# Minibinder designs against an Actinomycetes SRPBCC family protein

The target is an SRPBCC family protein from Actinomycetes, possibly a single domain of it.

Target sequence: MAEFEREREMPAPAEQVFAVAADVDRLNRWLPGMITVHPAEPPGLDVDVHDPDGDREAPGVLGARRDQLRLEWGRRGSGDYTGWLQVSSAERGTSYATLHLSFHGDQPANHGGHPAEEVERRLGEALDQLAELVAAG

Starting binder: MIEALRALVDRYPDVVELIFSRRQARRYLRFNRDVLERVASRAGVVAYRSRGGYYLFVAEEDGVVHIFTTENPEALEALR

This is the structural model for those sequences.
């Protein structure tokens, strides 16, 4: 299992950051580029989960855990991929967002090299986009 | 028992399956201990109810911890 995790300070309180991150209309603007959200009936959201450096696509599910300030997603019907975002309070007026991706089994990211570097880059970019959305709003 | 939990994915569209190392699973459960209540245990599966109104089903297989989450309380009947 390979685990990738990045944290970034956000320029807003945790509840505001989570509200921006969990906004259905803005999920596709910040989520890592291997994740695409499609509208679905509550309580879950349908997502497409792509291999980080492959051409494979599999359906997945995204859930919001508002009592935890947390988003979670994975591939439907398999235990080979997990993503989550956790928001937590920091000093007055700020917060931290931690973004995590993990891969189980024989997947490109589990072998290091370019696929693993790509996952790291996508995590950083996703957090930067989230921070920009928070600042704009 | 994980196969029985994966059958929940077909029955309930909101089921999310998460995979964790043992360390990450302990971190998750410890971080959320104030909002999670253990409500059932059967055949290596432990079920929790959150204060937010969703359920977690935790099982370990081959050194990987699987957590299935859903807002549907009827999923508890899958454990009996």

All structures and outcomes here are predicted by a model and may not reflect real binding.

## I19V

I19, on the binder's first strand, packs against target M1, G79, Y81 and H104, and its backbone hydrogen-bonds to target T82. Predicted binding is essentially unaffected by valine, so the starting design remains the baseline. V19 keeps the G79, H104 and T82 contacts and adds a backbone bond to H104, which may offset its shorter reach.

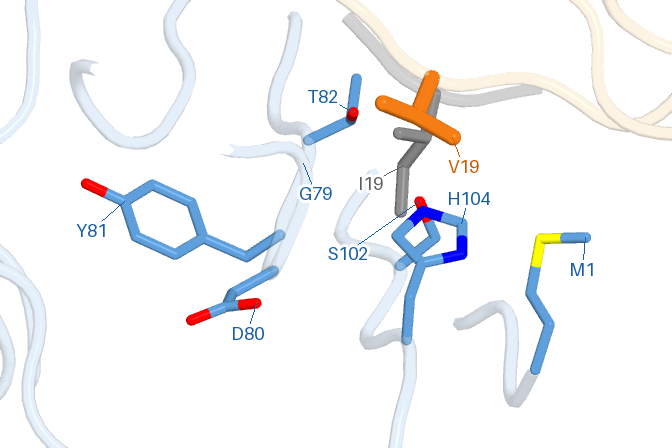
I19V (old side chain gray, new orange) near target G79, T82 and H104 (blue). Each close-up shows one of several predicted models, with close polar atoms joined by dashes; a bond that most other predictions lack is treated as absent in the text.

## R6K, V16A and Y28W

Binder R6 grazes target G77 and G79, V16 packs against target V61 and W73, and Y28 touches target R70 and hydrogen-bonds to Q68 and E72. According to the prediction, this design binds far worse than the baseline. No reliable pose emerges. Lost packing at 16 or the missing hydroxyl at 28 could be responsible, but the changes cannot be separated.

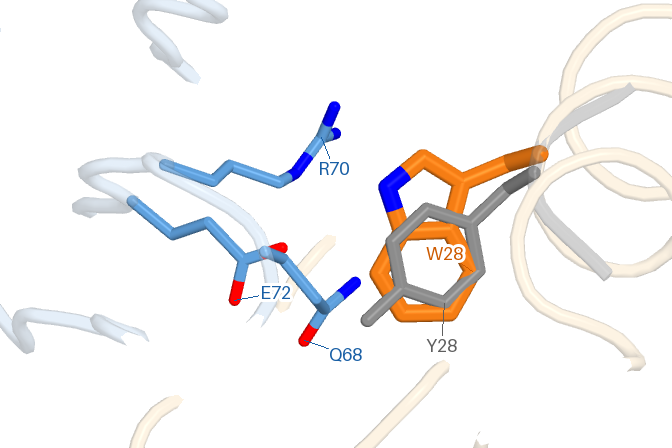
Y28W overlaid on the baseline pose, with target Q68, R70 and E72.

## L18M

L18, on the binder's first strand, rests against target E72 and T82. With methionine, the design is expected to bind better and becomes the baseline. M18 keeps both partners, while target E72 gains contacts with binder V16 and T69 and loses its bond to Y28. A flexible, unbranched chain may let these neighbours settle more favorably.

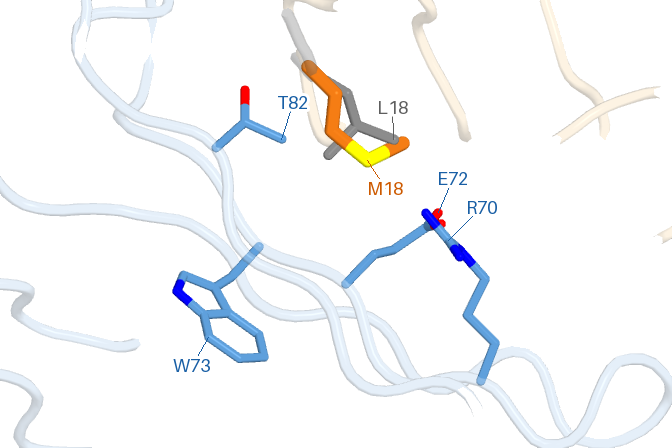
L18M beside target E72 and T82.

## I19M, F20L and N32L

Binder I19 packs against target G79 and H104, F20 skims target M1, R70 and W84, and N32 hydrogen-bonds to target Q68. Modelled binding is greatly diminished by these changes. M19 retains its contacts, L20 remains marginal, and L32 touches Q68 but cannot hydrogen-bond through its side chain. That loss may contribute, though no single change is isolated.

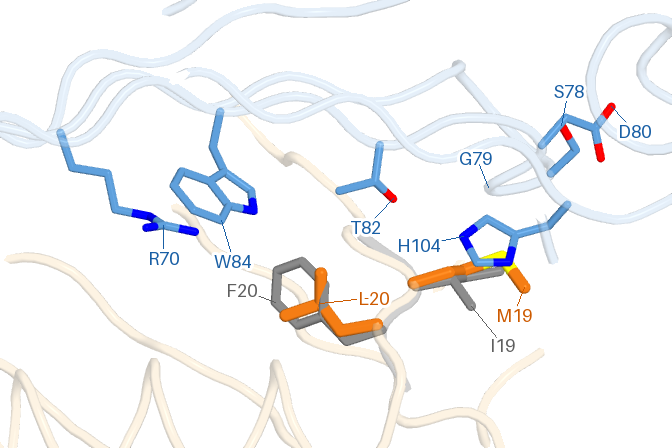
I19M and F20L near target G79, T82, W84 and H104.

## M18V

Binder M18 lies against target E72 and T82. The prediction has the valine design binding worse than the baseline. V18 reaches the same residues, but binder N32 and Y54 lose contacts with target Q68, and F31 with target Q86. A short, branched side chain may shift how the binder sits.

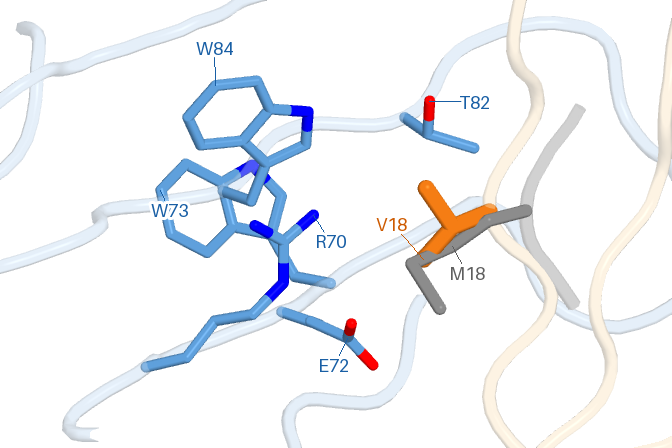
M18V beside target E72 and T82.

## P13V

P13, in the loop before the binder's first strand, hydrogen-bonds through its backbone to target R76. With valine, expected binding is weaker. The bond survives, so the contacts do not explain the drop.

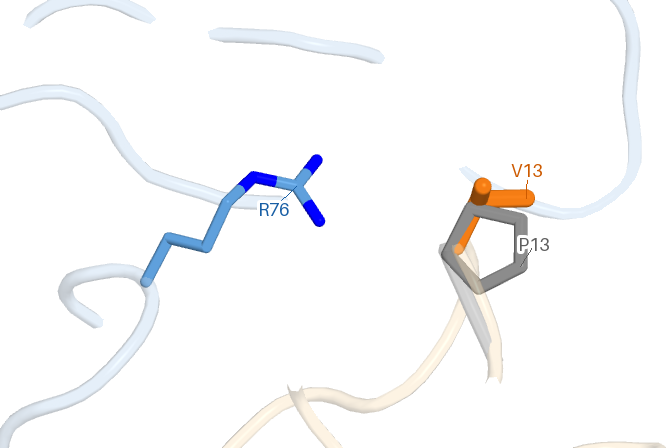
P13V beside target R76.

## S50K

S50, on the binder's third strand, only brushes target D67. Computed binding is sharply diminished by lysine. The model finds no dependable pose. Although lysine could in principle pair with D67, its long chain may not fit here.

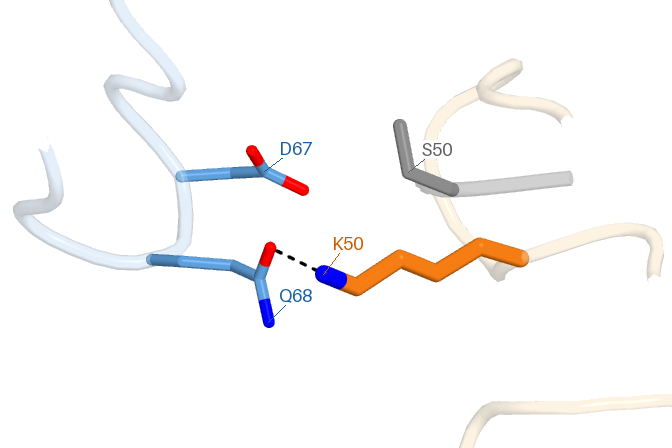
S50K near target D67 and Q68.

## S50A

The same serine, at the fringe of target D67, becomes alanine. According to the prediction, this design binds worse than the baseline. A50 has no stable target contact, and binder V16 loses target E72. Since larger and smaller replacements both cost something, serine's compact hydroxyl group may matter.

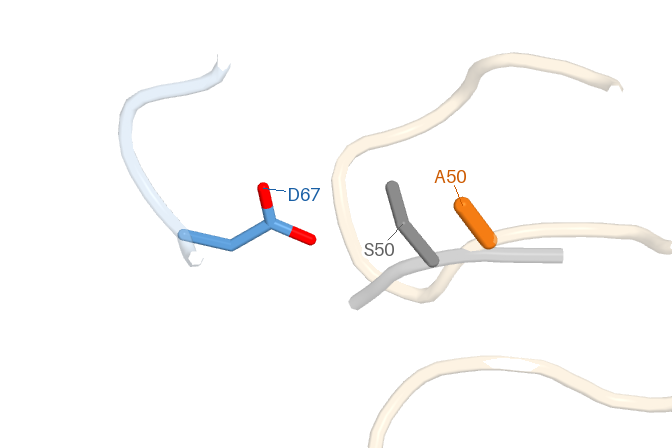
S50A near target D67.

## P13E

Binder P13, with its backbone bond to target R76, becomes glutamate. The design is expected to bind less well. The bond persists, no salt bridge to R76 appears, and binder V16 loses target E72. Together with P13V, this suggests that proline helps by holding the loop in shape.

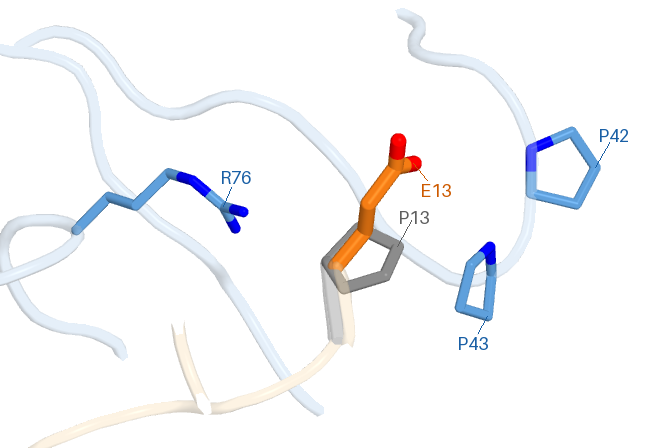
P13E near target P42, P43 and R76.

## S21D

S21, in the loop after the binder's first strand, hydrogen-bonds to target E3. Predicted binding is diminished by aspartate. D21 puts a negative charge beside E3, and repulsion probably outweighs a new salt bridge from binder R23 to that glutamate.

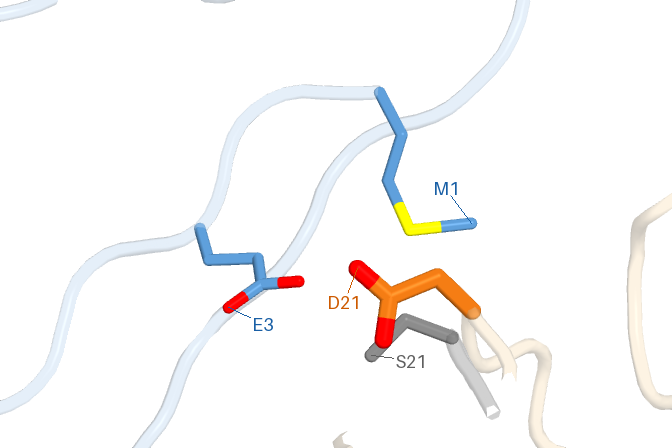
S21D near target M1 and E3.

## E17M, Q24F and F31Y

Binder E17 touches target G79, Q24 on the second helix hydrogen-bonds to target E5, and loop residue F31 packs against target Q86 and S88. The prediction has this design binding better than the baseline, and all three changes carry forward. M17 lies on target G77 and S78, F24 covers target E3, E5 and H100, and Y31 meets target W84 and Q86. Broader packing plausibly outweighs hydrogen bonds lost at target Q68, though this comparison cannot apportion the credit.

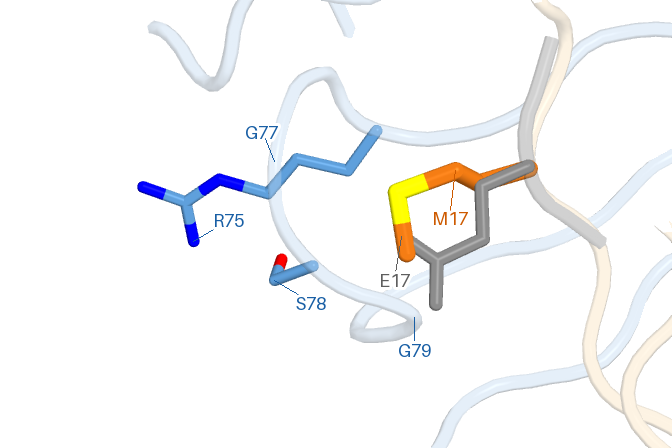
E17M along target G77, S78 and G79.

## R33W

Binder loop residue R33 forms a salt bridge with target E15, touches target Q68 and L69, and bonds to Q68 through its backbone. With tryptophan, the design is expected to bind better and becomes the baseline. W33 makes no lasting target contact, so the benefit is probably indirect. Binder Y31 and N32 gain hydrogen bonds to target T98 and Q86, respectively, and binder D34 no longer sits near the like-charged target D67.

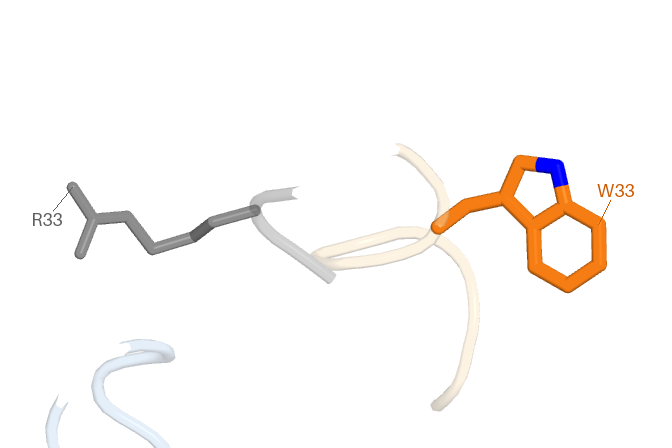
R33W, with the earlier binder overlaid on the new pose and no target residue close enough to draw.

## M18Q

Binder M18 still packs against target E72 and T82. Modelled binding is about the same with glutamine, and the baseline keeps methionine. Q18 preserves the packing and hydrogen-bonds to E72, while binder V9 and D14 lose target R76 and P43. Given the leucine and valine results, a long, unbranched shape seems more important here than hydrophobicity.

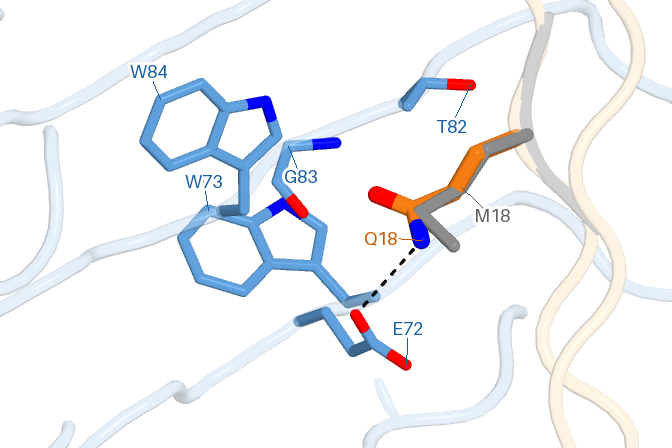
M18Q beside target E72 and T82.

## D14F, V16S and F24A

Binder D14 touches target P43, V16 packs against target V61, E72 and W73, and F24 covers target E3, E5 and H100. According to the prediction, this design binds far worse than the baseline. F14 finds no steady partner, and S16 and A24 hardly reach the target. Losing packing at several sites likely explains the drop, with each change's share unknown.

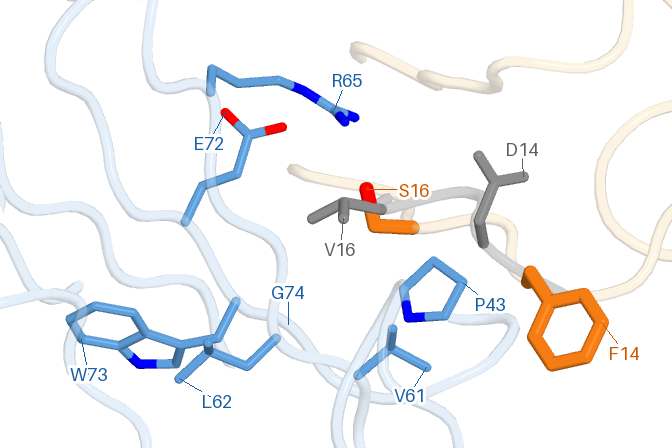
V16S and D14F near target P43, V61, E72 and W73.

## F24M

The ring of binder F24 spans target E3, E5 and H100. With methionine, expected binding is weaker. M24 keeps E3 and H100, but both it and binder R27 stop packing against E5. A broad, flat ring seems to cover this strand surface better than a thin chain.

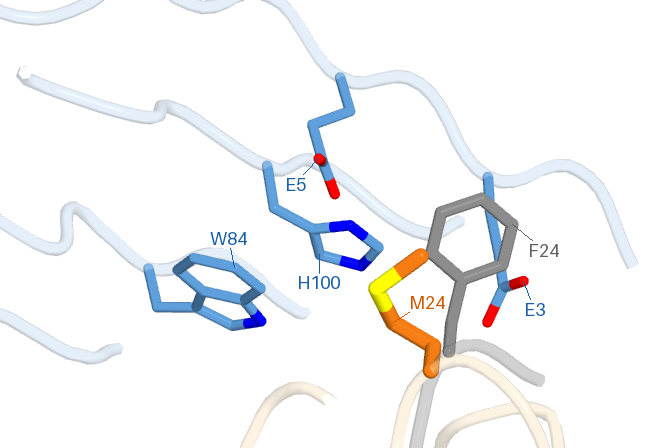
F24M near target E3, E5 and H100.

## F24D

Binder F24, over the same target E3, E5 and H100, becomes aspartate. Computed binding is diminished by the change. D24 still touches E3 and H100, but it gives up the ring and brings negative charge close to both glutamates, which probably repel it.

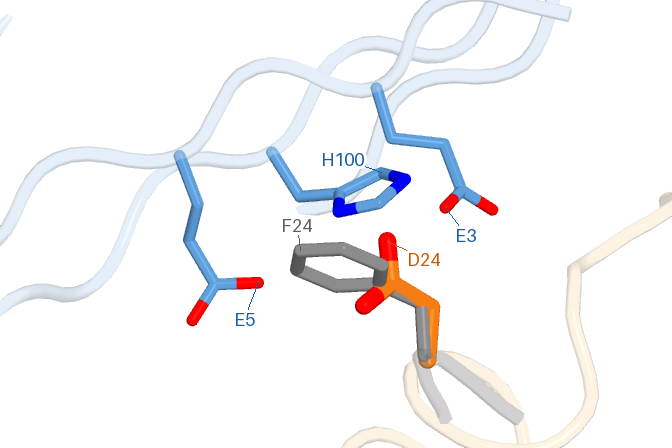
F24D near target E3, E5 and H100.

## R27Q

R27, on the binder's second helix, packs against target E5 and forms a salt bridge with it. The prediction has the glutamine design binding worse than the baseline. Shorter and neutral, Q27 scarcely reaches E5, so the lost charge pair is the likely cause.

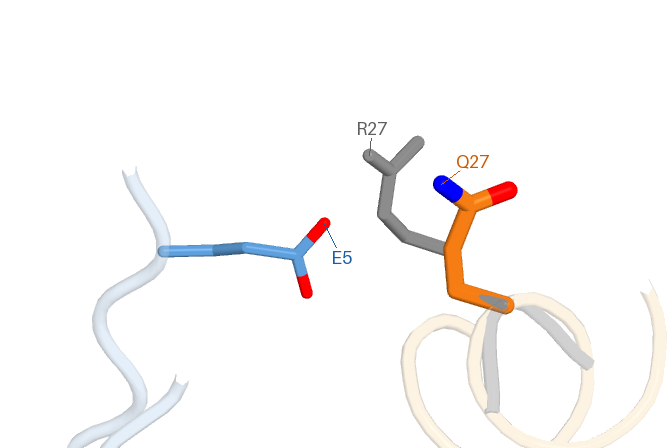
R27Q beside target E5.

## M17V

M17, on the binder's first strand, rests on target G77 and S78. With valine, expected binding is about the same, and the baseline stays. V17 keeps both contacts, while binder V9 trades target R76 for G77. This loop apparently accepts either hydrophobic side chain.

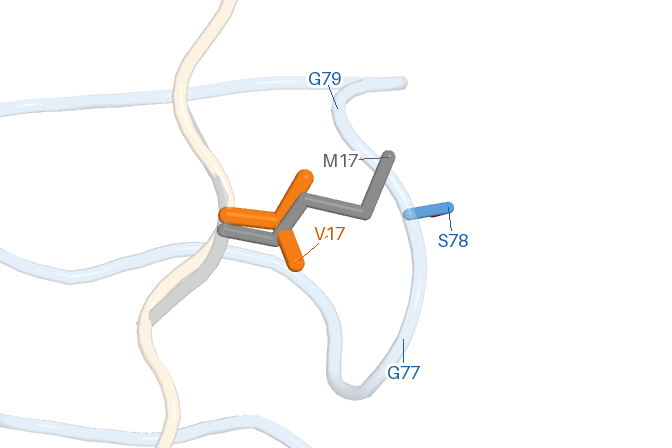
M17V along target G77, S78 and G79.

## The final design and what the target favors

The best design carries E17M, L18M, Q24F, F31Y and R33W. It is predicted to bind far better than the start, with a confidently modelled interface.

Final binder: MIEALRALVDRYPDVVMMIFSRRFARRYLRYNWDVLERVASRAGVVAYRSRGGYYLFVAEEDGVVHIFTTENPEALEALR

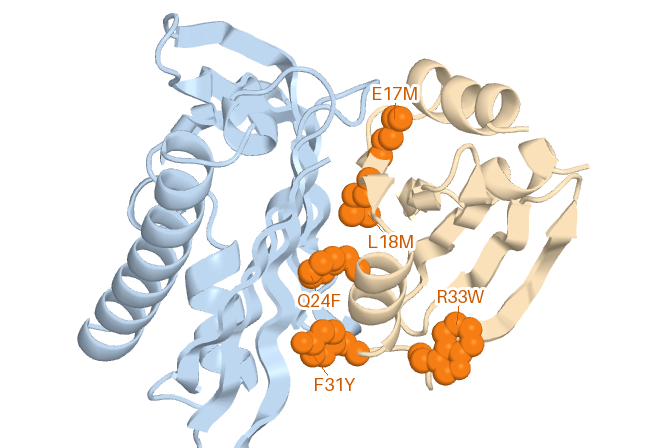
The final complex, with the target pale blue, the binder pale orange and changed side chains as orange spheres.

Along the binder's first strand, the predictions favor a long, unbranched methionine or glutamine at 18, against target E72 and T82. Position 17 accepts methionine or valine, and 19 accepts isoleucine or valine. V16, against target V61 and W73, looks worth keeping, although it is only altered alongside other changes.

Around target E3 and E5, they favor a neutral hydrogen-bond donor at binder position 21, an aromatic ring at 24 that also reaches target H100, and a positive arginine at 27. Acidic side chains at 21 and 24 are best avoided.

Binder Y28 and Y31 add aromatic packing against target W84 and hydrogen bonds to target E72 and T98, though neither is tested alone. Tryptophan is preferred over arginine at 33, apparently for an indirect effect. The predictions also favor keeping binder P13 over valine or glutamate, and S50, which now hydrogen-bonds to target Q68, over lysine or alanine.